Designing a minibinder against shikimate dehydrogenase

The target is shikimate dehydrogenase (NADP(+)) from Chlorobium phaeobacteroides.

Target sequence: MMQPEKILGLIGRNIAYSRSPLIHNTACDLLALPYVYTIFNIASADLIEPAIAGARALGIAGLNVTTPYKTTVVPFLDELSPEAASIGAVNTIVNNNGHLAGYNTDIAGFAAPLRPYAQRIKGNPVSVFGNGGAALAAIEAFRIFFHPCCVYLFVRDSAKASAMLENYVHRDIVTLCLIEELFSGESGAIAKIQRSLVIVNATPIGTAGRQNETETSILPLDTELLHPDHIVYDMVYNPLFTPLIKAAKASGAATISGIEMLLGQAARSFELWTGKEMPLEQVRAVLINNLLSSP

Starting binder, 78 residues: MEEVFKKLEELIELVKELTPEQRQPFRGYDPEEIRGNFKNYVENNDLDEEELEILERALKTMAEIVREQIEMGRKIGQ

Modelled complex:
Amino acid sequence: MMQPEKILGLIGRNIAYSRSPLIHNTACDLLALPYVYTIFNIASADLIEPAIAGARALGIAGLNVTTPYKTTVVPFLDELSPEAASIGAVNTIVNNNGHLAGYNTDIAGFAAPLRPYAQRIKGNPVSVFGNGGAALAAIEAFRIFFHPCCVYLFVRDSAKASAMLENYVHRDIVTLCLIEELFSGESGAIAKIQRSLVIVNATPIGTAGRQNETETSILPLDTELLHPDHIVYDMVYNPLFTPLIKAAKASGAATISGIEMLLGQAARSFELWTGKEMPLEQVRAVLINNLLSSP
Amino acid sequence: MEEVFKKLEELIELVKELTPEQRQPFRGYDPEEIRGNFKNYVENNDLDEEELEILERALKTMAEIVREQIEMGRKIGQ
Repeated sequence: MMQPEKILGLIGRNIAYSRSPLIHNTACDLLALPYVYTIFNIASADLIEPAIAGARALGIAGLNVTTPYKTTVVPFLDELSPEAASIGAVNTIVNNNGHLAGYNTDIAGFAAPLRPYAQRIKGNPVSVFGNGGAALAAIEAFRIFFHPCCVYLFVRDSAKASAMLENYVHRDIVTLCLIEELFSGESGAIAKIQRSLVIVNATPIGTAGRQNETETSILPLDTELLHPDHIVYDMVYNPLFTPLIKAAKASGAATISGIEMLLGQAARSFELWTGKEMPLEQVRAVLINNLLSSP
Repeated sequence: MEEVFKKLEELIELVKELTPEQRQPFRGYDPEEIRGNFKNYVENNDLDEEELEILERALKTMAEIVREQIEMGRKIGQ
């Protein structure tokens, strides 16, 4: 006898093509769990309060939250995990009989594939590219798990980056840098990349099907910026092997694919909602086959 | 590369046995489109040995999942 289905969903804007439903519905099917995961595409920020109130009232079991609402949901929750409170952003909401708890599983998901490098990262600089929730999650993961001497945050727009950092209580570990200075060959920016042990792409640059006019990567890949001691972590997962990842491999650097971040954050959310460990090897295979079977 | 295409063909033969509902992970593409998209990706993306091993493992694991779906569907539909 089938149990009544429980509802999970993703809140965001323009998110119809998210792979999160595939990931979570596959996991639920494999484990015979009575959940369905769907998309809640929300057009504007002023609709977030009524959406959260509705989720509470309707008994929606849990939510993921993505751009642009990760900070917007925070005032409407009953509690925050320490990591979510630290960065002021939530990607996961658990509904316990009307009590809404906010988490940020991007932090743990980001950190997981870096654990083998923890001793090397300690006391060394790292570089993070981006000005959104993914960049903030990476910065906080570095702070609490790896203890770099500093974080160089490379952005296109310093005003947007300053706004992102406004509610981040540990923002003093961050040095703002401009991406355009790397492409212009500015020696200080180049030196920061060369000295960084880990280079993280937390931007959508490199995503398949998006035509960025001038760059296919966060770095000028036709230069000798990358070297064998780098660890290059690209949060882009489509294409599966980005231009950045391919360039890093050609330079002898270690690489981490964005599929691992995507799976890691999803697995933590799944455990918070269901109490079950995600069958990662099977879900990974389904996701890879989905990415490659589509044009 | 030879081993990846071998695993792809094994998977495609299993996918042909799926109902359209069971093909959801492939987003409704038919078996020939799936084969073509995989071959095109592998042949045009200059994959190294590690990348080919990742794809080979993903194809093998997907085939195990599909085999289980086919066996479950036969039991339910009897």

All structures and binding effects here come from computation, not measurement.

Round 1. Three swaps in the binder's third helix are evaluated, isoleucine 54 to proline, methionine 62 to proline and isoleucine 65 to arginine, and the result is predicted to bind far more loosely than the starting design. Originally Ile54 rests against target Phe241, Met62 against target Val286 and Asn289, and Ile65 against target Gln282. The variant cannot be placed reliably on the target, so its contacts are unknown. Proline lacks the backbone NH that a helix needs for hydrogen bonding, and two of them plausibly disrupt this one, though the arginine's share cannot be separated. The starting design remains the baseline.

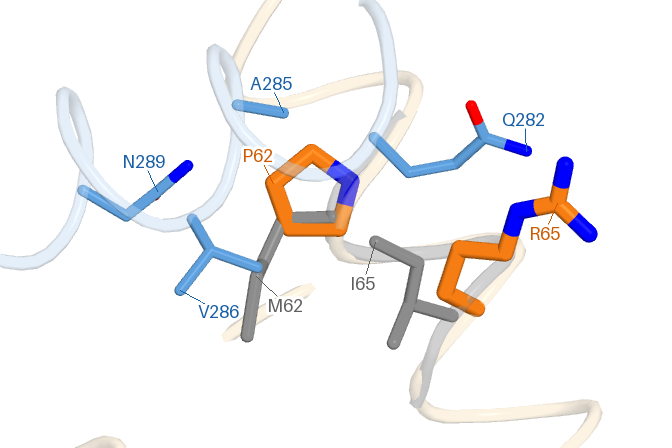
Methionine 62 to proline and isoleucine 65 to arginine, with the variant laid onto the earlier pose: old side chains gray, new ones orange, and target Gln282, Ala285, Val286 and Asn289 blue. The close-ups each come from a single predicted structure, whose polar contacts are dashed; the text counts only contacts that most of the models share.

Round 2. Where glutamate 17 is swapped to glutamine, the binder's predicted affinity climbs. This position in the first helix makes no lasting contact with the target before or after, so the contacts do not explain the gain. Glutamine removes a negative charge at nearly the same size, which might act indirectly through the binder's overall charge or fold. Gln17 joins the baseline.

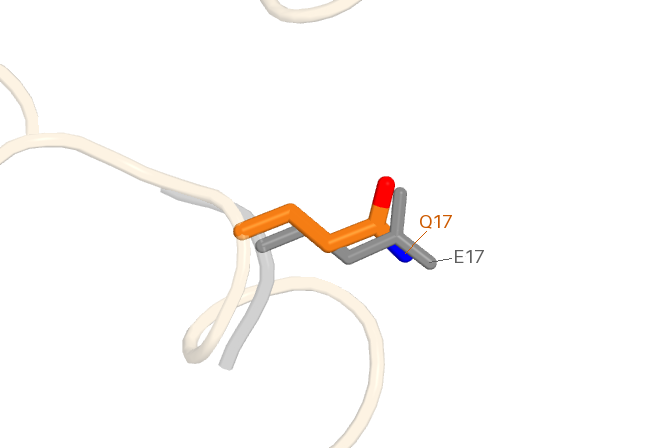
Glutamate 17 to glutamine, with no target residue near enough to draw.

Round 3. The phenylalanine 38 to tryptophan variant's engagement with the target is predicted to intensify. In the baseline, Phe38 of the second helix lies against target Leu292. Tryptophan keeps that contact, extends to target Ile288 and Asn289, and hydrogen-bonds to Asn289. Its larger ring with a polar NH appears to suit a patch where aliphatic side chains flank an amide. Elsewhere, binder Met62 gains target Ala285, and binder Arg27 is no longer near the like charge of target Arg19. The binder gives up Pro25's backbone hydrogen bond to target Asn290 and Tyr29's contact with target Ser294. Trp38 is carried forward.

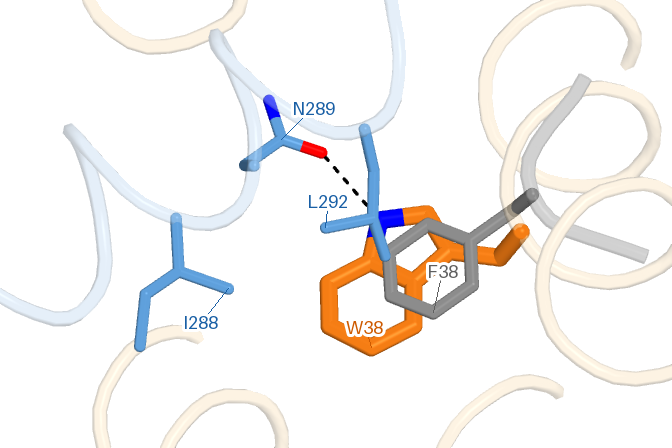
Phenylalanine 38 to tryptophan, with target Ile288, Asn289 and Leu292.

Round 4. The swap under evaluation is tyrosine 29 to lysine, and the result is a looser predicted binder than the baseline. Tyr29, in the loop after the first helix, leans on target Ser293, whereas lysine finds no steady partner. A flexible, charged chain probably replaces the flat ring poorly, either against the target or in supporting the binder's own loop. Tyr29 stays.

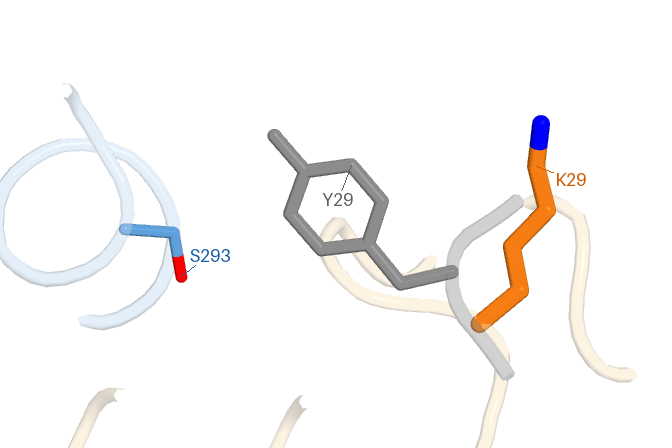
Tyrosine 29 to lysine, with target Ser293.

Round 5. Where threonine 61 is swapped to serine, computed affinity is roughly preserved. From the third helix, Thr61 meets target Glu281, Gln282 and Ala285. Serine, one methyl group smaller, only grazes Glu281 and Ala285, which suggests that the fuller packing here adds little. The baseline keeps Thr61.

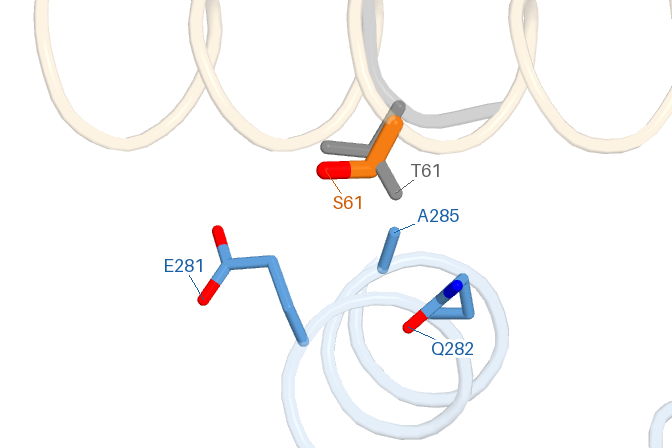
Threonine 61 to serine, with target Glu281, Gln282 and Ala285.

Round 6. With proline 25 to leucine, tyrosine 41 to phenylalanine and methionine 62 to leucine, the variant's modelled engagement intensifies. Loop residue Pro25 only brushes target Leu22, while Leu25 settles against target Thr26. In the second helix, Tyr41 contacts target Leu292, and Phe41, lacking the hydroxyl, reaches target Phe241 too. Leu62 keeps methionine's contact with target Ala285 and trades polar Asn289 for nonpolar Val286. Better matching of hydrophobic surfaces is a plausible reason, but no single swap can be credited. All three enter the baseline.

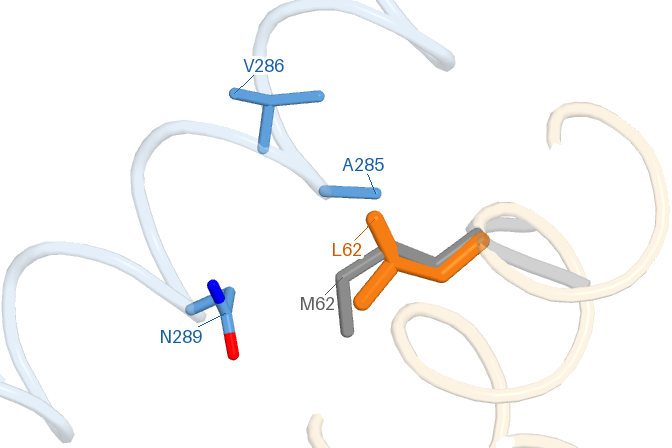
Methionine 62 to leucine, with target Ala285, Val286 and Asn289.

Round 7. Aspartate 46 to glutamate is evaluated, and the resulting binder is predicted to be about as tight as the baseline. In the loop before the third helix, either residue makes a backbone hydrogen bond to target Lys246. Both that bond and the negative charge survive, which probably explains why the extra length matters little. Asp46 is retained.

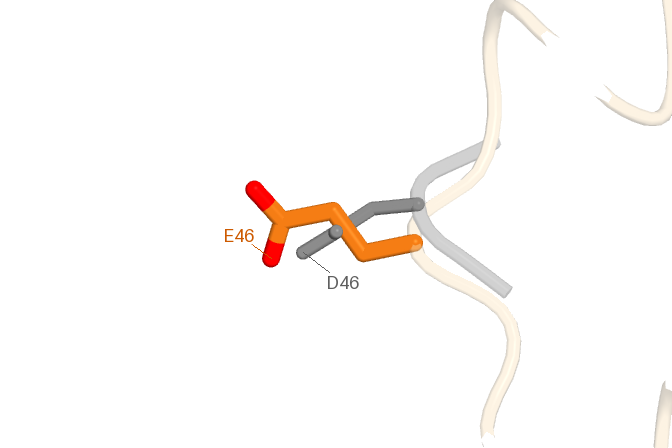
Aspartate 46 to glutamate, with no target residue drawn.

Round 8. Where leucine 47 is swapped to phenylalanine, predicted affinity slips. Both side chains reach from the binder's loop to target Phe241, but in the variant binder Phe41 loses its own contact with Phe241, and binder Trp38 loses target Ile288. The bulkier, rigid ring may crowd a hydrophobic cluster that is already filled. Leu47 stays.

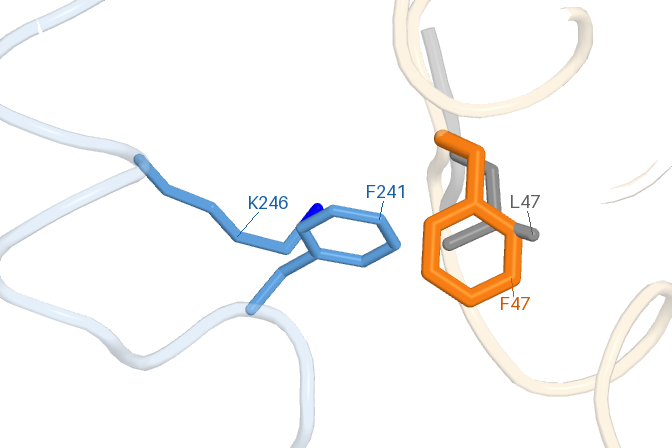
Leucine 47 to phenylalanine, with target Phe241 and Lys246.

Round 9. With tryptophan 38 to aspartate, isoleucine 54 to lysine and leucine 62 to isoleucine, the variant's engagement is predicted to fade sharply. In the baseline, Trp38 covers target Ile288, Asn289 and Leu292, Ile54 meets target Phe241, and Leu62 meets target Ala285 and Val286. No trustworthy bound arrangement emerges for the variant. Two charges on a largely nonpolar face are a likelier cause than the conservative isoleucine, since burying charge is costly, but the swaps are not tested separately. The baseline is unchanged.

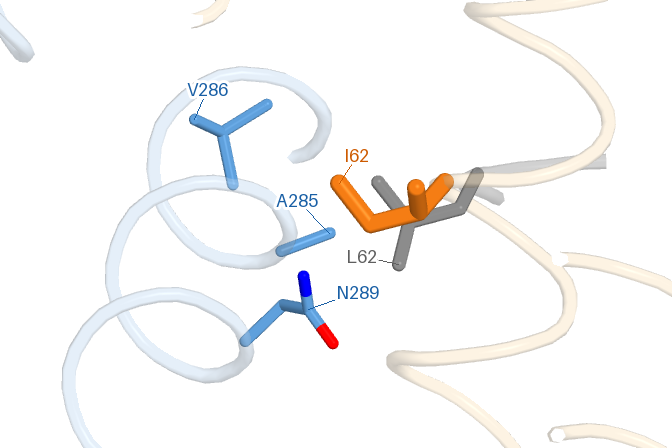
Leucine 62 to isoleucine, with target Ala285, Val286 and Asn289.

Round 10. The swap being evaluated is arginine 27 to phenylalanine, and the result is computed to bind about as tightly as the baseline. Loop residue Arg27 lies along target Leu22, while phenylalanine only skims target Asn289. Nearby, binder Leu25 picks up target Asp29 and binder Phe26 picks up target Leu30. The loop seems to exchange one set of contacts for another of similar worth. Arg27 is kept.

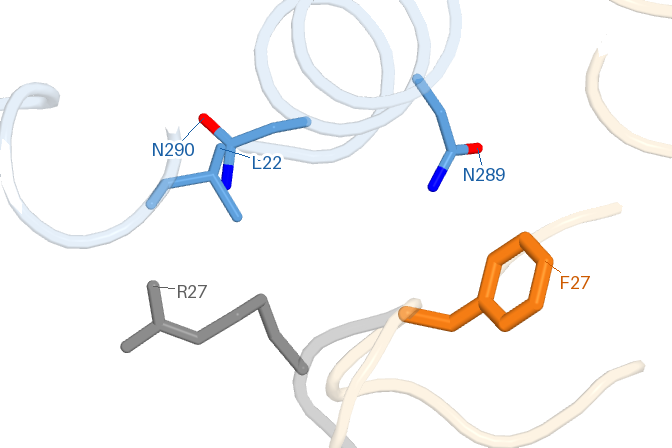
Arginine 27 to phenylalanine, with target Leu22, Asn289 and Asn290.

Round 11. Where leucine 25 is swapped to lysine, expected affinity holds about level. Leucine's contact with target Thr26 gives way to a glancing one with target Asp29, with no salt bridge despite the opposite charges. Leu25 therefore seems dispensable. Binder Tyr29 also loses target Ser293, so that contact alone probably does not explain round 4. The baseline keeps Leu25.

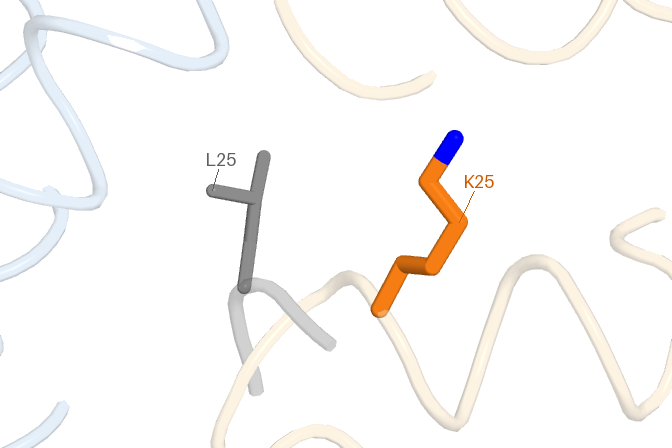
Leucine 25 to lysine, with the old binder laid onto the new pose and no target residue near enough to draw.

Round 12. With leucine 47 to valine, glutamate 50 to aspartate and leucine 62 to valine, the variant's predicted engagement remains about steady. Val47 only grazes target Phe241 and Lys246, where leucine sits against Phe241. In the third helix, Glu50's salt bridge to target Lys249 dwindles to a faint touch from the shorter aspartate. Val62 keeps target Ala285 and Val286 and adds Asn289. Binder Leu25 and Phe26 gain backbone hydrogen bonds to target Asn290 and Ser294, respectively. Against this, binder Arg27 nears the like charge of target Arg19, Tyr29 loses target Ser293, and Trp38 loses target Ile288. Gains and losses may cancel, and none of the swaps is carried forward.

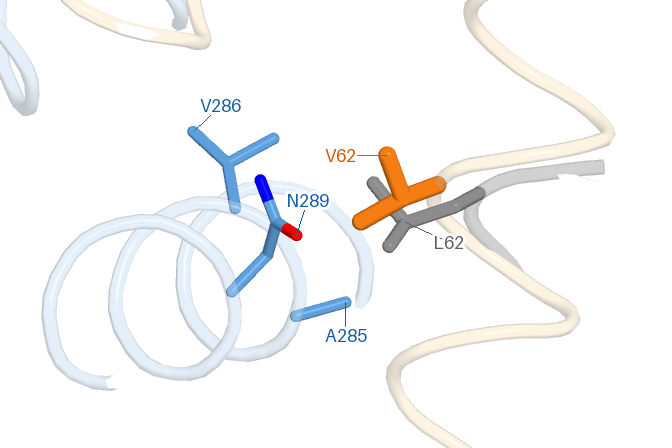
Leucine 62 to valine, with target Ala285, Val286 and Asn289.

Round 13. Glutamate 50 to methionine is evaluated, and the resulting binder is modelled to be about as tight as the baseline. Uncharged methionine makes no persistent target contact, and target Lys249 loses its salt bridges to both binder Glu50 and Asp48. These pairs seem to add little, perhaps because water competes for them or because binder Glu51 also pairs with Lys249. Glu50 stays.

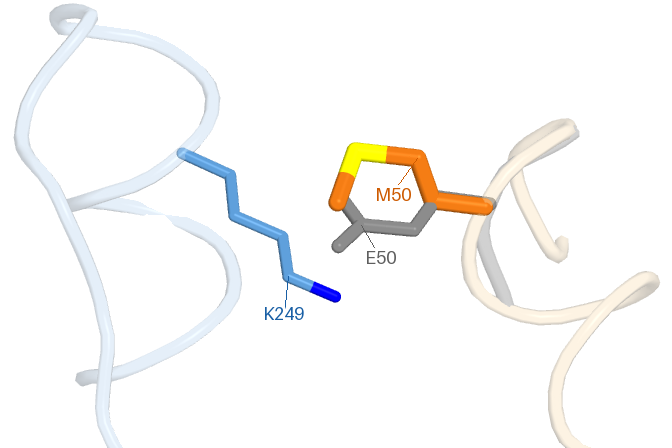
Glutamate 50 to methionine, with target Lys249.

Round 14. Where the swaps glutamine 24 to glutamate, phenylalanine 26 to leucine and arginine 27 to lysine are made together, predicted affinity is roughly preserved. Binder position 24 has no regular target partner in either form. Phe26's contact with target Asn289 and Arg27's with target Leu22 vanish without replacement, and binder Tyr29 loses target Ser293. This again suggests that the loop's contacts contribute little. The baseline stands.

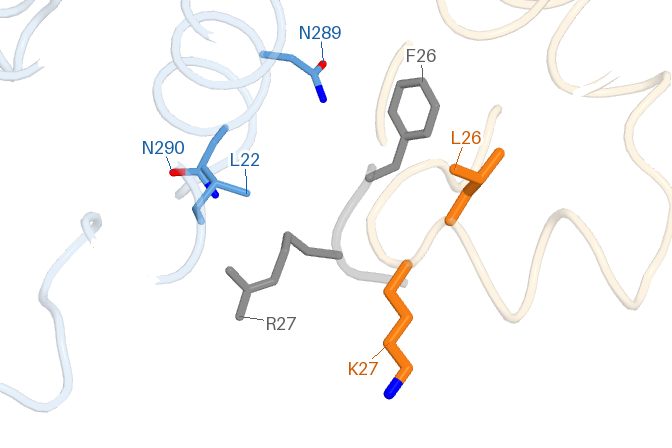
Arginine 27 to lysine and phenylalanine 26 to leucine, with target Leu22, Asn289 and Asn290.

The best design is the baseline set in round 6. It carries Gln17, Leu25, Trp38, Phe41 and Leu62, and is predicted to bind far better than the start, with a confidently modelled interface.

Final sequence: MEEVFKKLEELIELVKQLTPEQRQLFRGYDPEEIRGNWKNFVENNDLDEEELEILERALKTLAEIVREQIEMGRKIGQ

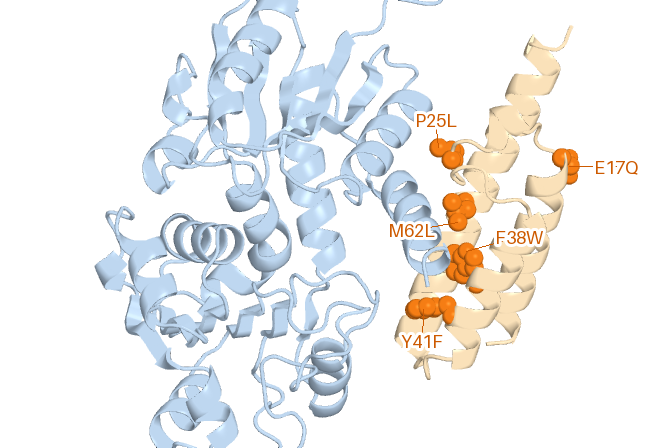
The whole final complex, with the target pale blue, the binder pale orange and the side chains that differ from the start as orange spheres.

The predictions favor a helical binder that presents a hydrophobic face to target Phe241 and to the target helix bearing Ala285, Val286, Ile288 and Leu292. The best-isolated interface preference is tryptophan at binder position 38, which combines broad packing with a hydrogen bond to target Asn289. Binder Phe41, Leu47 and Ile54 gather around target Phe241, with an aliphatic side chain preferred over phenylalanine at 47, while binder Ala58 and Leu62 lie along the target helix. Phe41 and Leu62 are supported only as part of a combined swap. The predictions also favor glutamine over glutamate at binder position 17 and tyrosine over lysine at 29, for reasons the contacts leave open.

Acidic binder residues face target Lys246 and Lys249, but the salt bridges from positions 48 and 50 appear dispensable, and Glu51 is untested. Binder positions 24 to 27, 46, 50 and 61 tolerate the swaps tried. Judging from combined swaps, the changes most worth avoiding are prolines within the third helix and charges in place of the hydrophobic side chains at 38 and 54.